User: Here is the target, a carrier domain-containing protein from Myroides: MQLVRQLEKDFQLSVASDLIFNAQTAEELVVETQFFLEKVAVNTPAKFSSLLYRIDVAEADINNLQAGNLAEYLEQVTFLVLKREFQKVYIRNTL
And here is the starting antibody Fv, heavy and light chains: VH: QVQLQESGPGLVKPSQTLSLTCTVSAYSNSNGYYWNWIRQHPGKGLEWIGYILADVLTNYNPSLKSRVTISRDTSKNQFSLKLSSVTAADTAVYYCARLEIDSPLESWGQGTTLTVSS VL: DIQMTQSPSSLSASVGDRVTITCRASQNIDDYLAWYQQKPGKVPKPLIYSASSLQSGVPSRFSGSGSGTDFTLTISSLQPEDVATYFCHQTDVEPSTFGAGTKLELK

Structure prediction before any mutation:
């Protein structure tokens, strides 16, 4: 799936060169993406910031997040990441 | 460019709580960045104090963890450091910073000197 | 905690010299290392991020290299304005830690 490959590329470049996604469904992809984002944000802050910059998540969207805890924050960041990665795939397929 | 500016009392007596504020200008406090406090003791190296990510994740240097609180006020584009039970060993220049590795966006404040003196 | 060992602790060099400062991490930190310049009475100024990437506005005579545990900051041709203390900083593993610094002076 082109979206999964786009995610793998961006995560491999910022987080770990051997990182792979195993998701087979959209629901699995959301869960797996959030899992990786949580591990990076908690364990390697520098890689988390680098990853968000590489994916090119809009700063205005991140600044508008309303979250009372880390889980809610990561759910919303996961949505923004997947949205931006899908846009990259869509743009590539239409040019 | 993001600009950061520390403000605080300059002088604090032993056993009191230090309260410092960092004002972030030119760009609002981002929920995607780690906002850090770092200090530099006279004639010595730099020591990382801790960070806050959004209002949802804080982490502190274990050497200071029992005395440190970092918090944000997004309505004022500010984040703050409280350090309790200060001693002369806490005399330092205190910096706030946005630290970035894979980006040219790293920015430090100009520093504010704190002296702990009877 | 990760110890960052800088060498040398101080050095003197002449204008035009090639200067090399090293930083060694007590464990692998990949490329999560930054170099800073601090002039007397001034705030640390970032020079290098991600071990080898030059910060905006930093002269091209500065370069960084290394990965894993051994890192080097190089000034290809020392200028008078490069007199400063230089620090490395790792941000791979918390708490993030700094080297003790290298004081660079003119002969």
């Amino acid at each position: 799936m082109q979206l999964v490959r786009q995610l793998e590329k961006d995560f491999q470049l910022s987080v770990a060169s051997d990182l792979i996604f195993n998701a087979q469904t959209a629901e699995e992809l959301v869960v797996e993406t959030q899992f990786f984002l949580e591990k990076v944000a908690v364990n390697t802050p520098a890689k988390f910031s680098s990853l968000l910059y590489r994916i090119d998540v809009a700063e205005a969207d991140i600044n508008n997040l309303q979250a009372g805890n880390l889980a809610e924050y990561l759910e919303q960041v996961t949505f923004l990441v997947l949205k931006r990665e899908f846009q990259k795939v869509y743009i590539r397929n239409t040019l | 460019q993001v600009q950061l500016q520390e403000s605080g009392p300059g002088l604090v007596k032993p056993s009191q709580t230090l309260s410092l504020t960092c004002t972030v200008s030119a760009y609002s406090n981002s929920n995607g960045y780690y906002w850090n406090w770092i200090r530099q003791h006279p004639g010595k190296g730099l020591e990382w104090i801790g960070y806050i990510l959004a209002d949802v994740l804080t982490n502190y240097n274990p050497s200071l963890k029992s005395r440190v609180t970092i918090s944000r006020d997004t309505s004022k584009n500010q984040f703050s450091l409280k350090l309790s039970s200060v001693t002369a060993a806490d005399t330092a220049v205190y910096y706030c910073a946005r630290l970035e590795i894979d980006s040219p966006l790293e920015s430090w404040g100009q520093g504010t000197t704190l002296t702990v003196s009877s | 905690d990760i110890q960052m060992t800088q060498s040398p602790s101080s050095l003197s060099a002449s204008v035009g010299d090639r200067v090399t400062i090293t930083c060694r991490a007590s464990q692998n930190i990949d490329d999560y290392l930054a170099w800073y310049q601090q002039k007397p009475g001034k705030v640390p100024k970032p020079l290098i991020y991600s071990a080898s990437s030059l910060q905006s506005g930093v002269p091209s005579r500065f370069s960084g290299s290394g990965s894993g545990t051994d890192f080097t900051l190089t000034i290809s041709s020392l200028q008078p304005e490069d007199v400063a203390t230089y620090f490395c900083h790792q941000t791979d593993v918390e708490p993030s830690t700094f080297g003790a610094g290298t004081k660079l002076e003119l002969k």
Where is the site?

Model: It is mostly helical, spanning the target's Ala41 to Tyr53 and Glu59 to Tyr73, plus Ser14. Residues marked heavy or light are the antibody's, numbered sequentially along each chain; all others are the target's. Every structure and binding effect here is computed, not measured. Each step is compared with the reference, the best design so far.

User: What do heavy N29R, heavy Y33D and light Y32F do?

Model: Computed binding holds about level, so the start remains the reference. Heavy Arg29 reaches Asn64, but heavy Asp33 replaces a hydrogen bond to Glu59 with a nearby like charge. Light Phe32 cannot keep the tyrosine's bond to the Ser14 backbone, though it packs there. The pose shifts, and gains may offset losses.

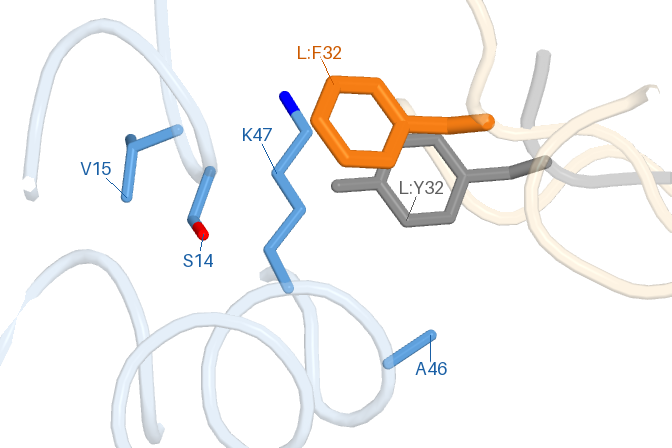
Light Y32F beside Ser14, Val15, Ala46 and Lys47, with the old side chain gray, the new one orange and target residues blue. Only one of the repeated predictions is pictured each time, with dashes for its possible hydrogen bonds; only those that persist from model to model count as bonds in the text.

User: And heavy Y34V, Y51E and E100D?

Model: They are predicted to diminish binding sharply. No reliable pose emerges. Both tyrosines lie against Pro45 in the reference, while heavy Glu100 only grazes Ser49, so losing the rings is a plausible cause.

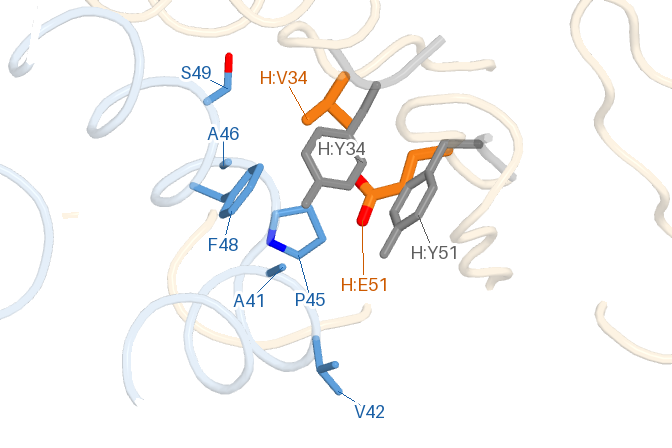
Heavy Y34V and Y51E near Ala41, Pro45 and Phe48.

User: What about heavy G32P, heavy Y34F and light Y32W?

Model: Computed binding goes far down, leaving the placement uncertain. Proline constrains the CDR-H1 backbone near Ile62, and heavy Phe34 lacks the hydroxyl that bonds to the Ala41 backbone. Neither these nor the bulkier light Trp32 can be blamed individually.

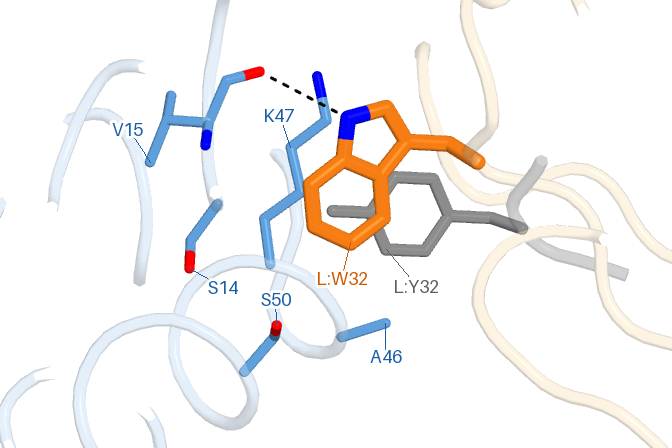
Light Y32W near Ser14, Ala46, Lys47 and Ser50.

User: How does heavy A54V fare alone?

Model: It is far inferior by the score. Heavy Ala54, in CDR-H2, rests against Tyr73, and with valine the complex cannot be modelled confidently. There is probably little room beyond a methyl group.

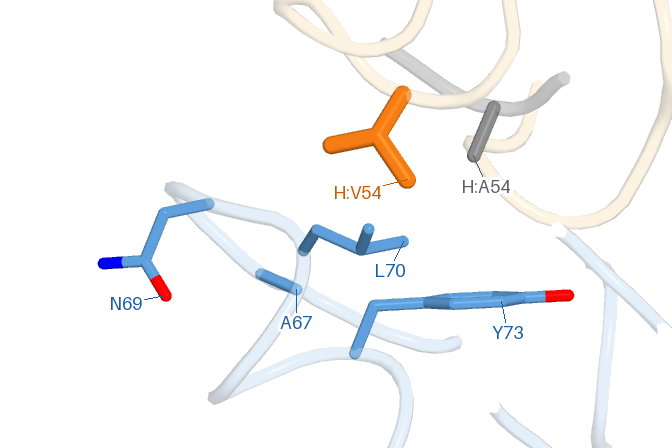
Heavy A54V near Leu70 and Tyr73.

User: And heavy I101Y?

Model: Computed binding goes up, making this the reference. In CDR-H3, the isoleucine touches Ala46. The longer tyrosine instead lies against Leu52, Tyr53 and Glu59 and hydrogen-bonds to the backbone of Leu52 and Val57. Its reach and polar tip likely help, though CDR-H1 contacts also rearrange.

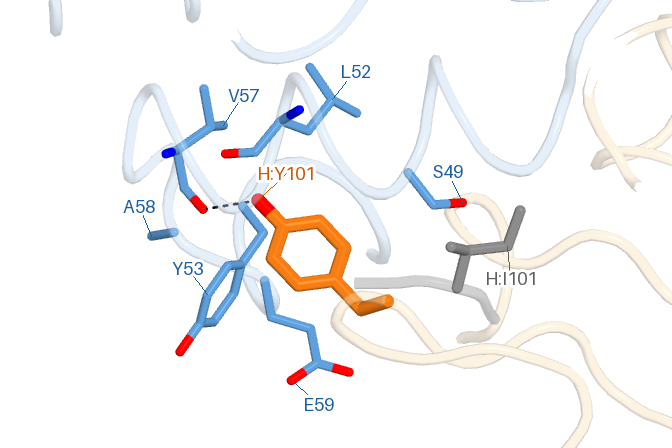
Heavy I101Y near Leu52, Tyr53, Val57 and Glu59, with the old binder laid onto the new pose.

User: What comes of heavy Y51W and Y101H?

Model: They are about even by the score, and the reference stands. Heavy Trp51 keeps Pro45 but loses a bond to the Val42 backbone; heavy His101 keeps only Tyr53. The lost hydrogen bonds may be dispensable, or offset by heavy Asn31 regaining Ile62.

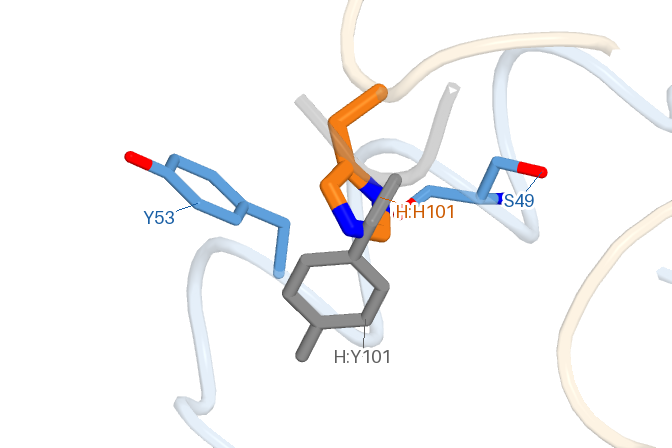
Heavy Y101H near Ser49 and Tyr53, with the old binder laid onto the new pose.

User: And heavy Y34W?

Model: This change is predicted to diminish binding. Tryptophan still covers Pro45 and Phe48 but loses the bond to Ala41, and heavy Asn31 loosens from Asn63. A large ring alone seems insufficient.

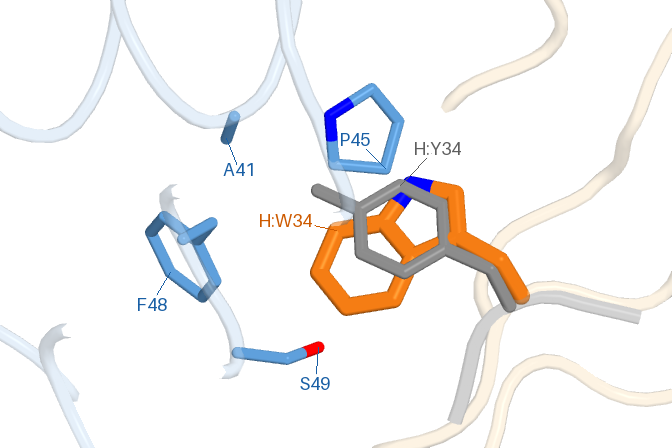
Heavy Y34W near Ala41, Pro45 and Phe48.

User: What about heavy A54F, heavy D102I and light Y32M?

Model: Computed binding goes down steeply. With no dependable pose, the fate of heavy Asp102's contact with Tyr53 and light Tyr32's with Lys47 is unknown. Crowding at heavy 54 would fit the valine result, though it is not isolated here.

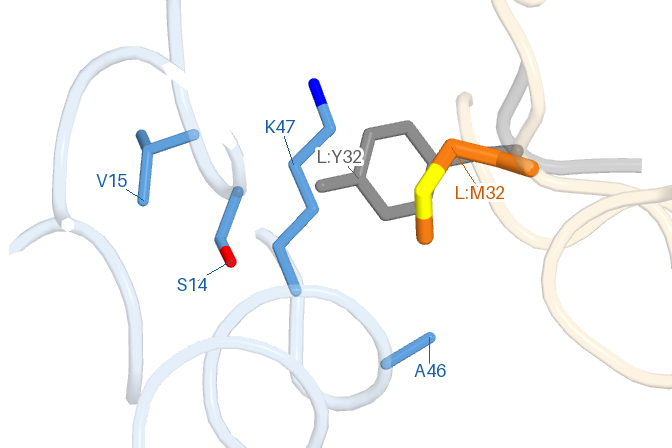
Light Y32M near Ser14, Ala46 and Lys47.

User: And heavy N29L with V56F?

Model: The pair is far inferior by the score, and yields no trustworthy pose. Heavy Asn29 normally meets the polar Asn63 and Asn64, while heavy Val56 nestles among Ala67, Asn69, Leu70 and Tyr73. Phenylalanine may overfill that space, or leucine may suit the asparagines poorly.

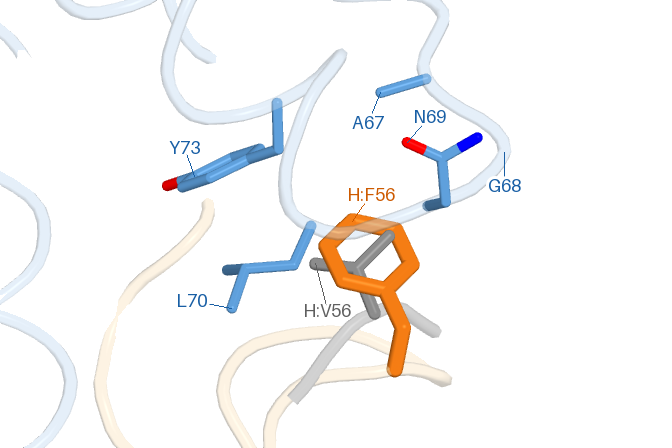
Heavy V56F near Ala67, Asn69, Leu70 and Tyr73.

User: How about heavy N29S and L53Q?

Model: A large drop in binding is predicted, and the docking becomes uncertain. Serine shortens the reach toward Asn63 and Asn64, and glutamine puts a polar group where heavy Leu53 covers Tyr73. Either could matter.

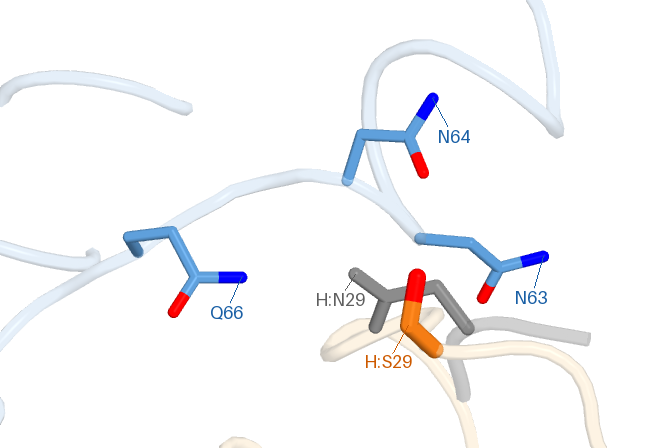
Heavy N29S near Asn63 and Asn64, with the variant laid onto the earlier design's pose.

User: What do heavy S30T, heavy D102P and light Y32W do?

Model: Together they are predicted to boost binding, and all enter the reference. Light Trp32 gives up the Ser14 bond but spreads across Ala46, Lys47 and Ser50. Heavy Thr30 brushes Asn63 as serine does, and heavy Pro102 leaves Tyr53 with no lasting contact. Proline may shape the loop, since heavy Tyr101 trades Glu59 for Ser49 and Ser50. The credit cannot be divided, but tryptophan is evidently tolerable here, despite its appearance in step 3.

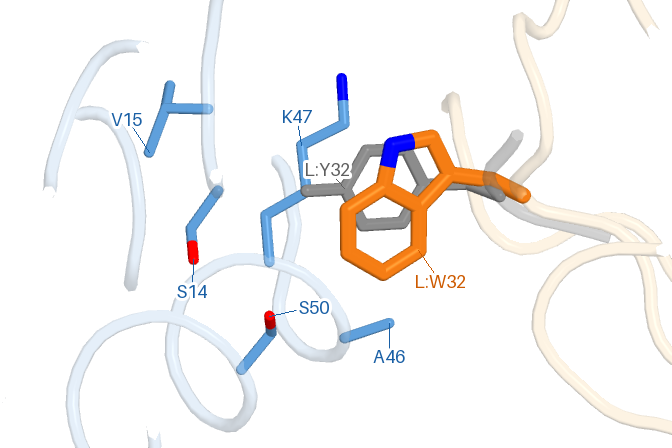
Light Y32W beside Ala46, Lys47 and Ser50.

User: And heavy Y51F with light E94Y?

Model: The result is superior by the score and becomes the reference. Heavy Phe51 stays on Pro45, while heavy Asn59 takes over the bond to the Val42 backbone. Light Tyr94, in CDR-L3, covers Thr44 and Pro45, where glutamate meets Asn43 and Pro45. Another ring against the proline plausibly helps, though neither change is tested alone.

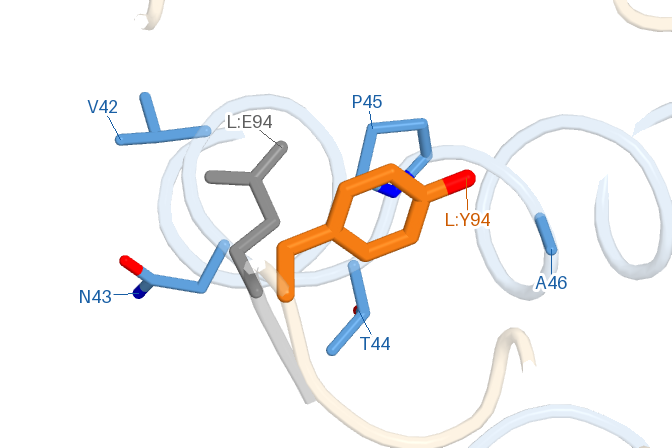
Light E94Y near Asn43, Thr44 and Pro45.

User: What about heavy T30L, Y34I and N59V?

Model: Computed binding goes down. Heavy Ile34 keeps Pro45 but loses Ala41 and Phe48, heavy Val59 cannot supply the bond to Val42, and heavy Leu30 drifts from Asn63. Losing two bonds to the target's backbone probably contributes.

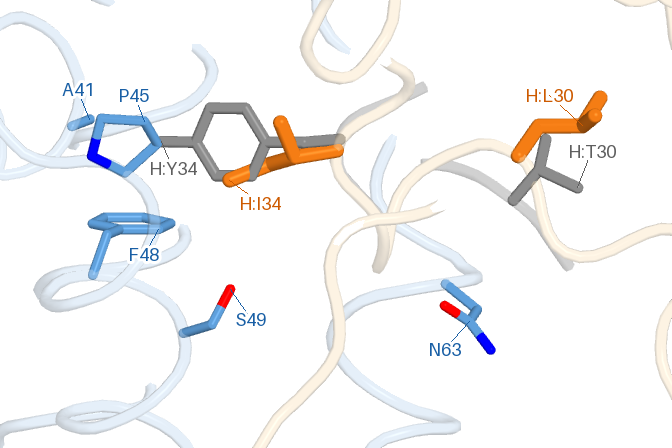
Heavy Y34I and T30L with Ala41, Pro45, Phe48 and Asn63.

User: And heavy F51Y with V56T?

Model: This pair is inferior by the score. The restored tyrosine bonds to the backbone of Ala41 and Val42, but heavy Thr56 loses Ala67 and Tyr73, and light Tyr94 loses Thr44. A hydroxyl may suit valine's largely nonpolar niche poorly, though the effects are entangled.

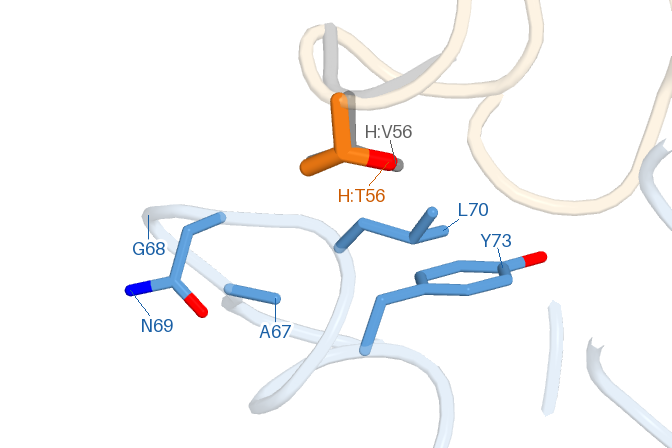
Heavy V56T near Ala67, Asn69, Leu70 and Tyr73.

User: How does heavy G32D fare?

Model: It is predicted to diminish binding. The glycine's backbone bonds to Asn63, whereas aspartate presses against Ile62 and the like-charged Glu59. Repulsion and added bulk probably disturb the loop, as heavy Tyr33 also loses Asn63.

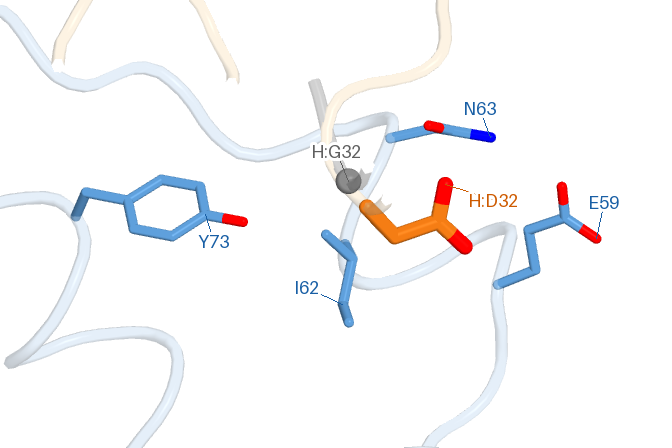
Heavy G32D near Glu59, Ile62 and Asn63.

User: And heavy Y34N?

Model: Computed binding goes far down. Asparagine only skims Pro45, abandoning Ala41 and Phe48, and heavy Asn31 loses contacts with Asn63 and Leu65. It seems too short to replace tyrosine's ring and hydroxyl.

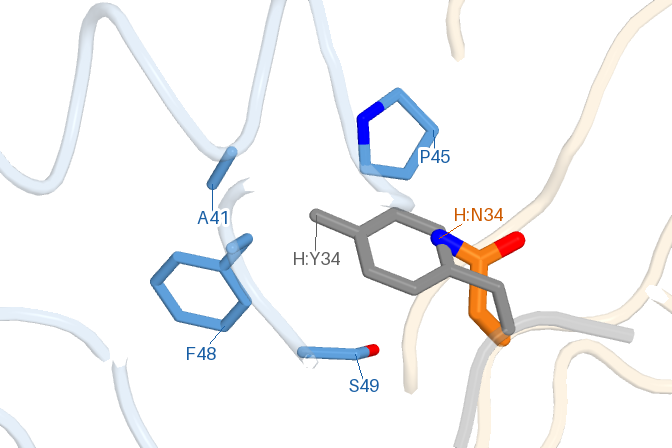
Heavy Y34N near Ala41, Pro45 and Phe48.

User: Which design is best overall?

Model: The one from step 12, far superior to the start by the score, with a confidently modelled interface. It carries heavy S30T, Y51F, I101Y and D102P, and light Y32W and E94Y: VH: QVQLQESGPGLVKPSQTLSLTCTVSAYSNTNGYYWNWIRQHPGKGLEWIGFILADVLTNYNPSLKSRVTISRDTSKNQFSLKLSSVTAADTAVYYCARLEYPSPLESWGQGTTLTVSS VL: DIQMTQSPSSLSASVGDRVTITCRASQNIDDWLAWYQQKPGKVPKPLIYSASSLQSGVPSRFSGSGSGTDFTLTISSLQPEDVATYFCHQTDVYPSTFGAGTKLELK

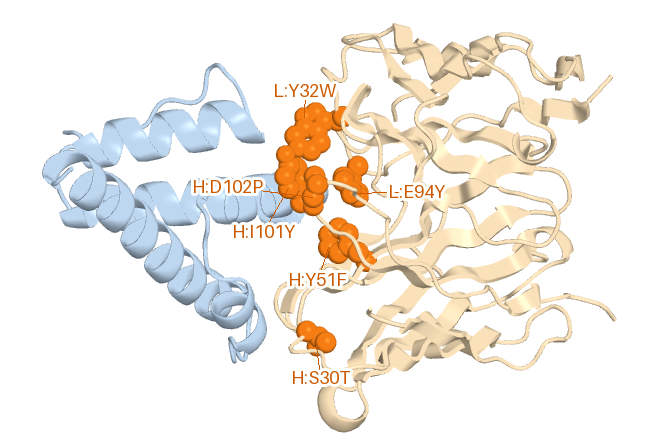
The final complex, target pale blue and binder pale orange, with side chains that differ from the start as orange spheres.

User: So what does this target want from a binder?

Model: The predictions favor rings around Pro45: heavy Tyr34, heavy Phe51 and light Tyr94. Heavy 34 looks the most demanding, since every replacement tried there belongs to a lower-scoring design, probably because tyrosine both packs and bonds to Ala41. They also favor an aromatic at heavy 101 against Tyr53, and the best design sets light Trp32 over Ala46, Lys47 and Ser50.

Around Leu70 and Tyr73, they favor modest nonpolar side chains: heavy Leu53, Ala54 and Val56. Polar contacts complete the modelled interface, with heavy Asn29, Asn31 and Gly32 along Asn63 and Asn64, heavy Tyr33 at Glu59, heavy Asn59 at Val42, and light Asp92 in a salt bridge with Lys47.

The clearest things to avoid are replacing heavy Tyr34, enlarging heavy Ala54 and putting an acid at heavy 32. Bulky or polar replacements at heavy 56, and a polar one at heavy 53, also look unfavorable, but that evidence comes only from combined changes.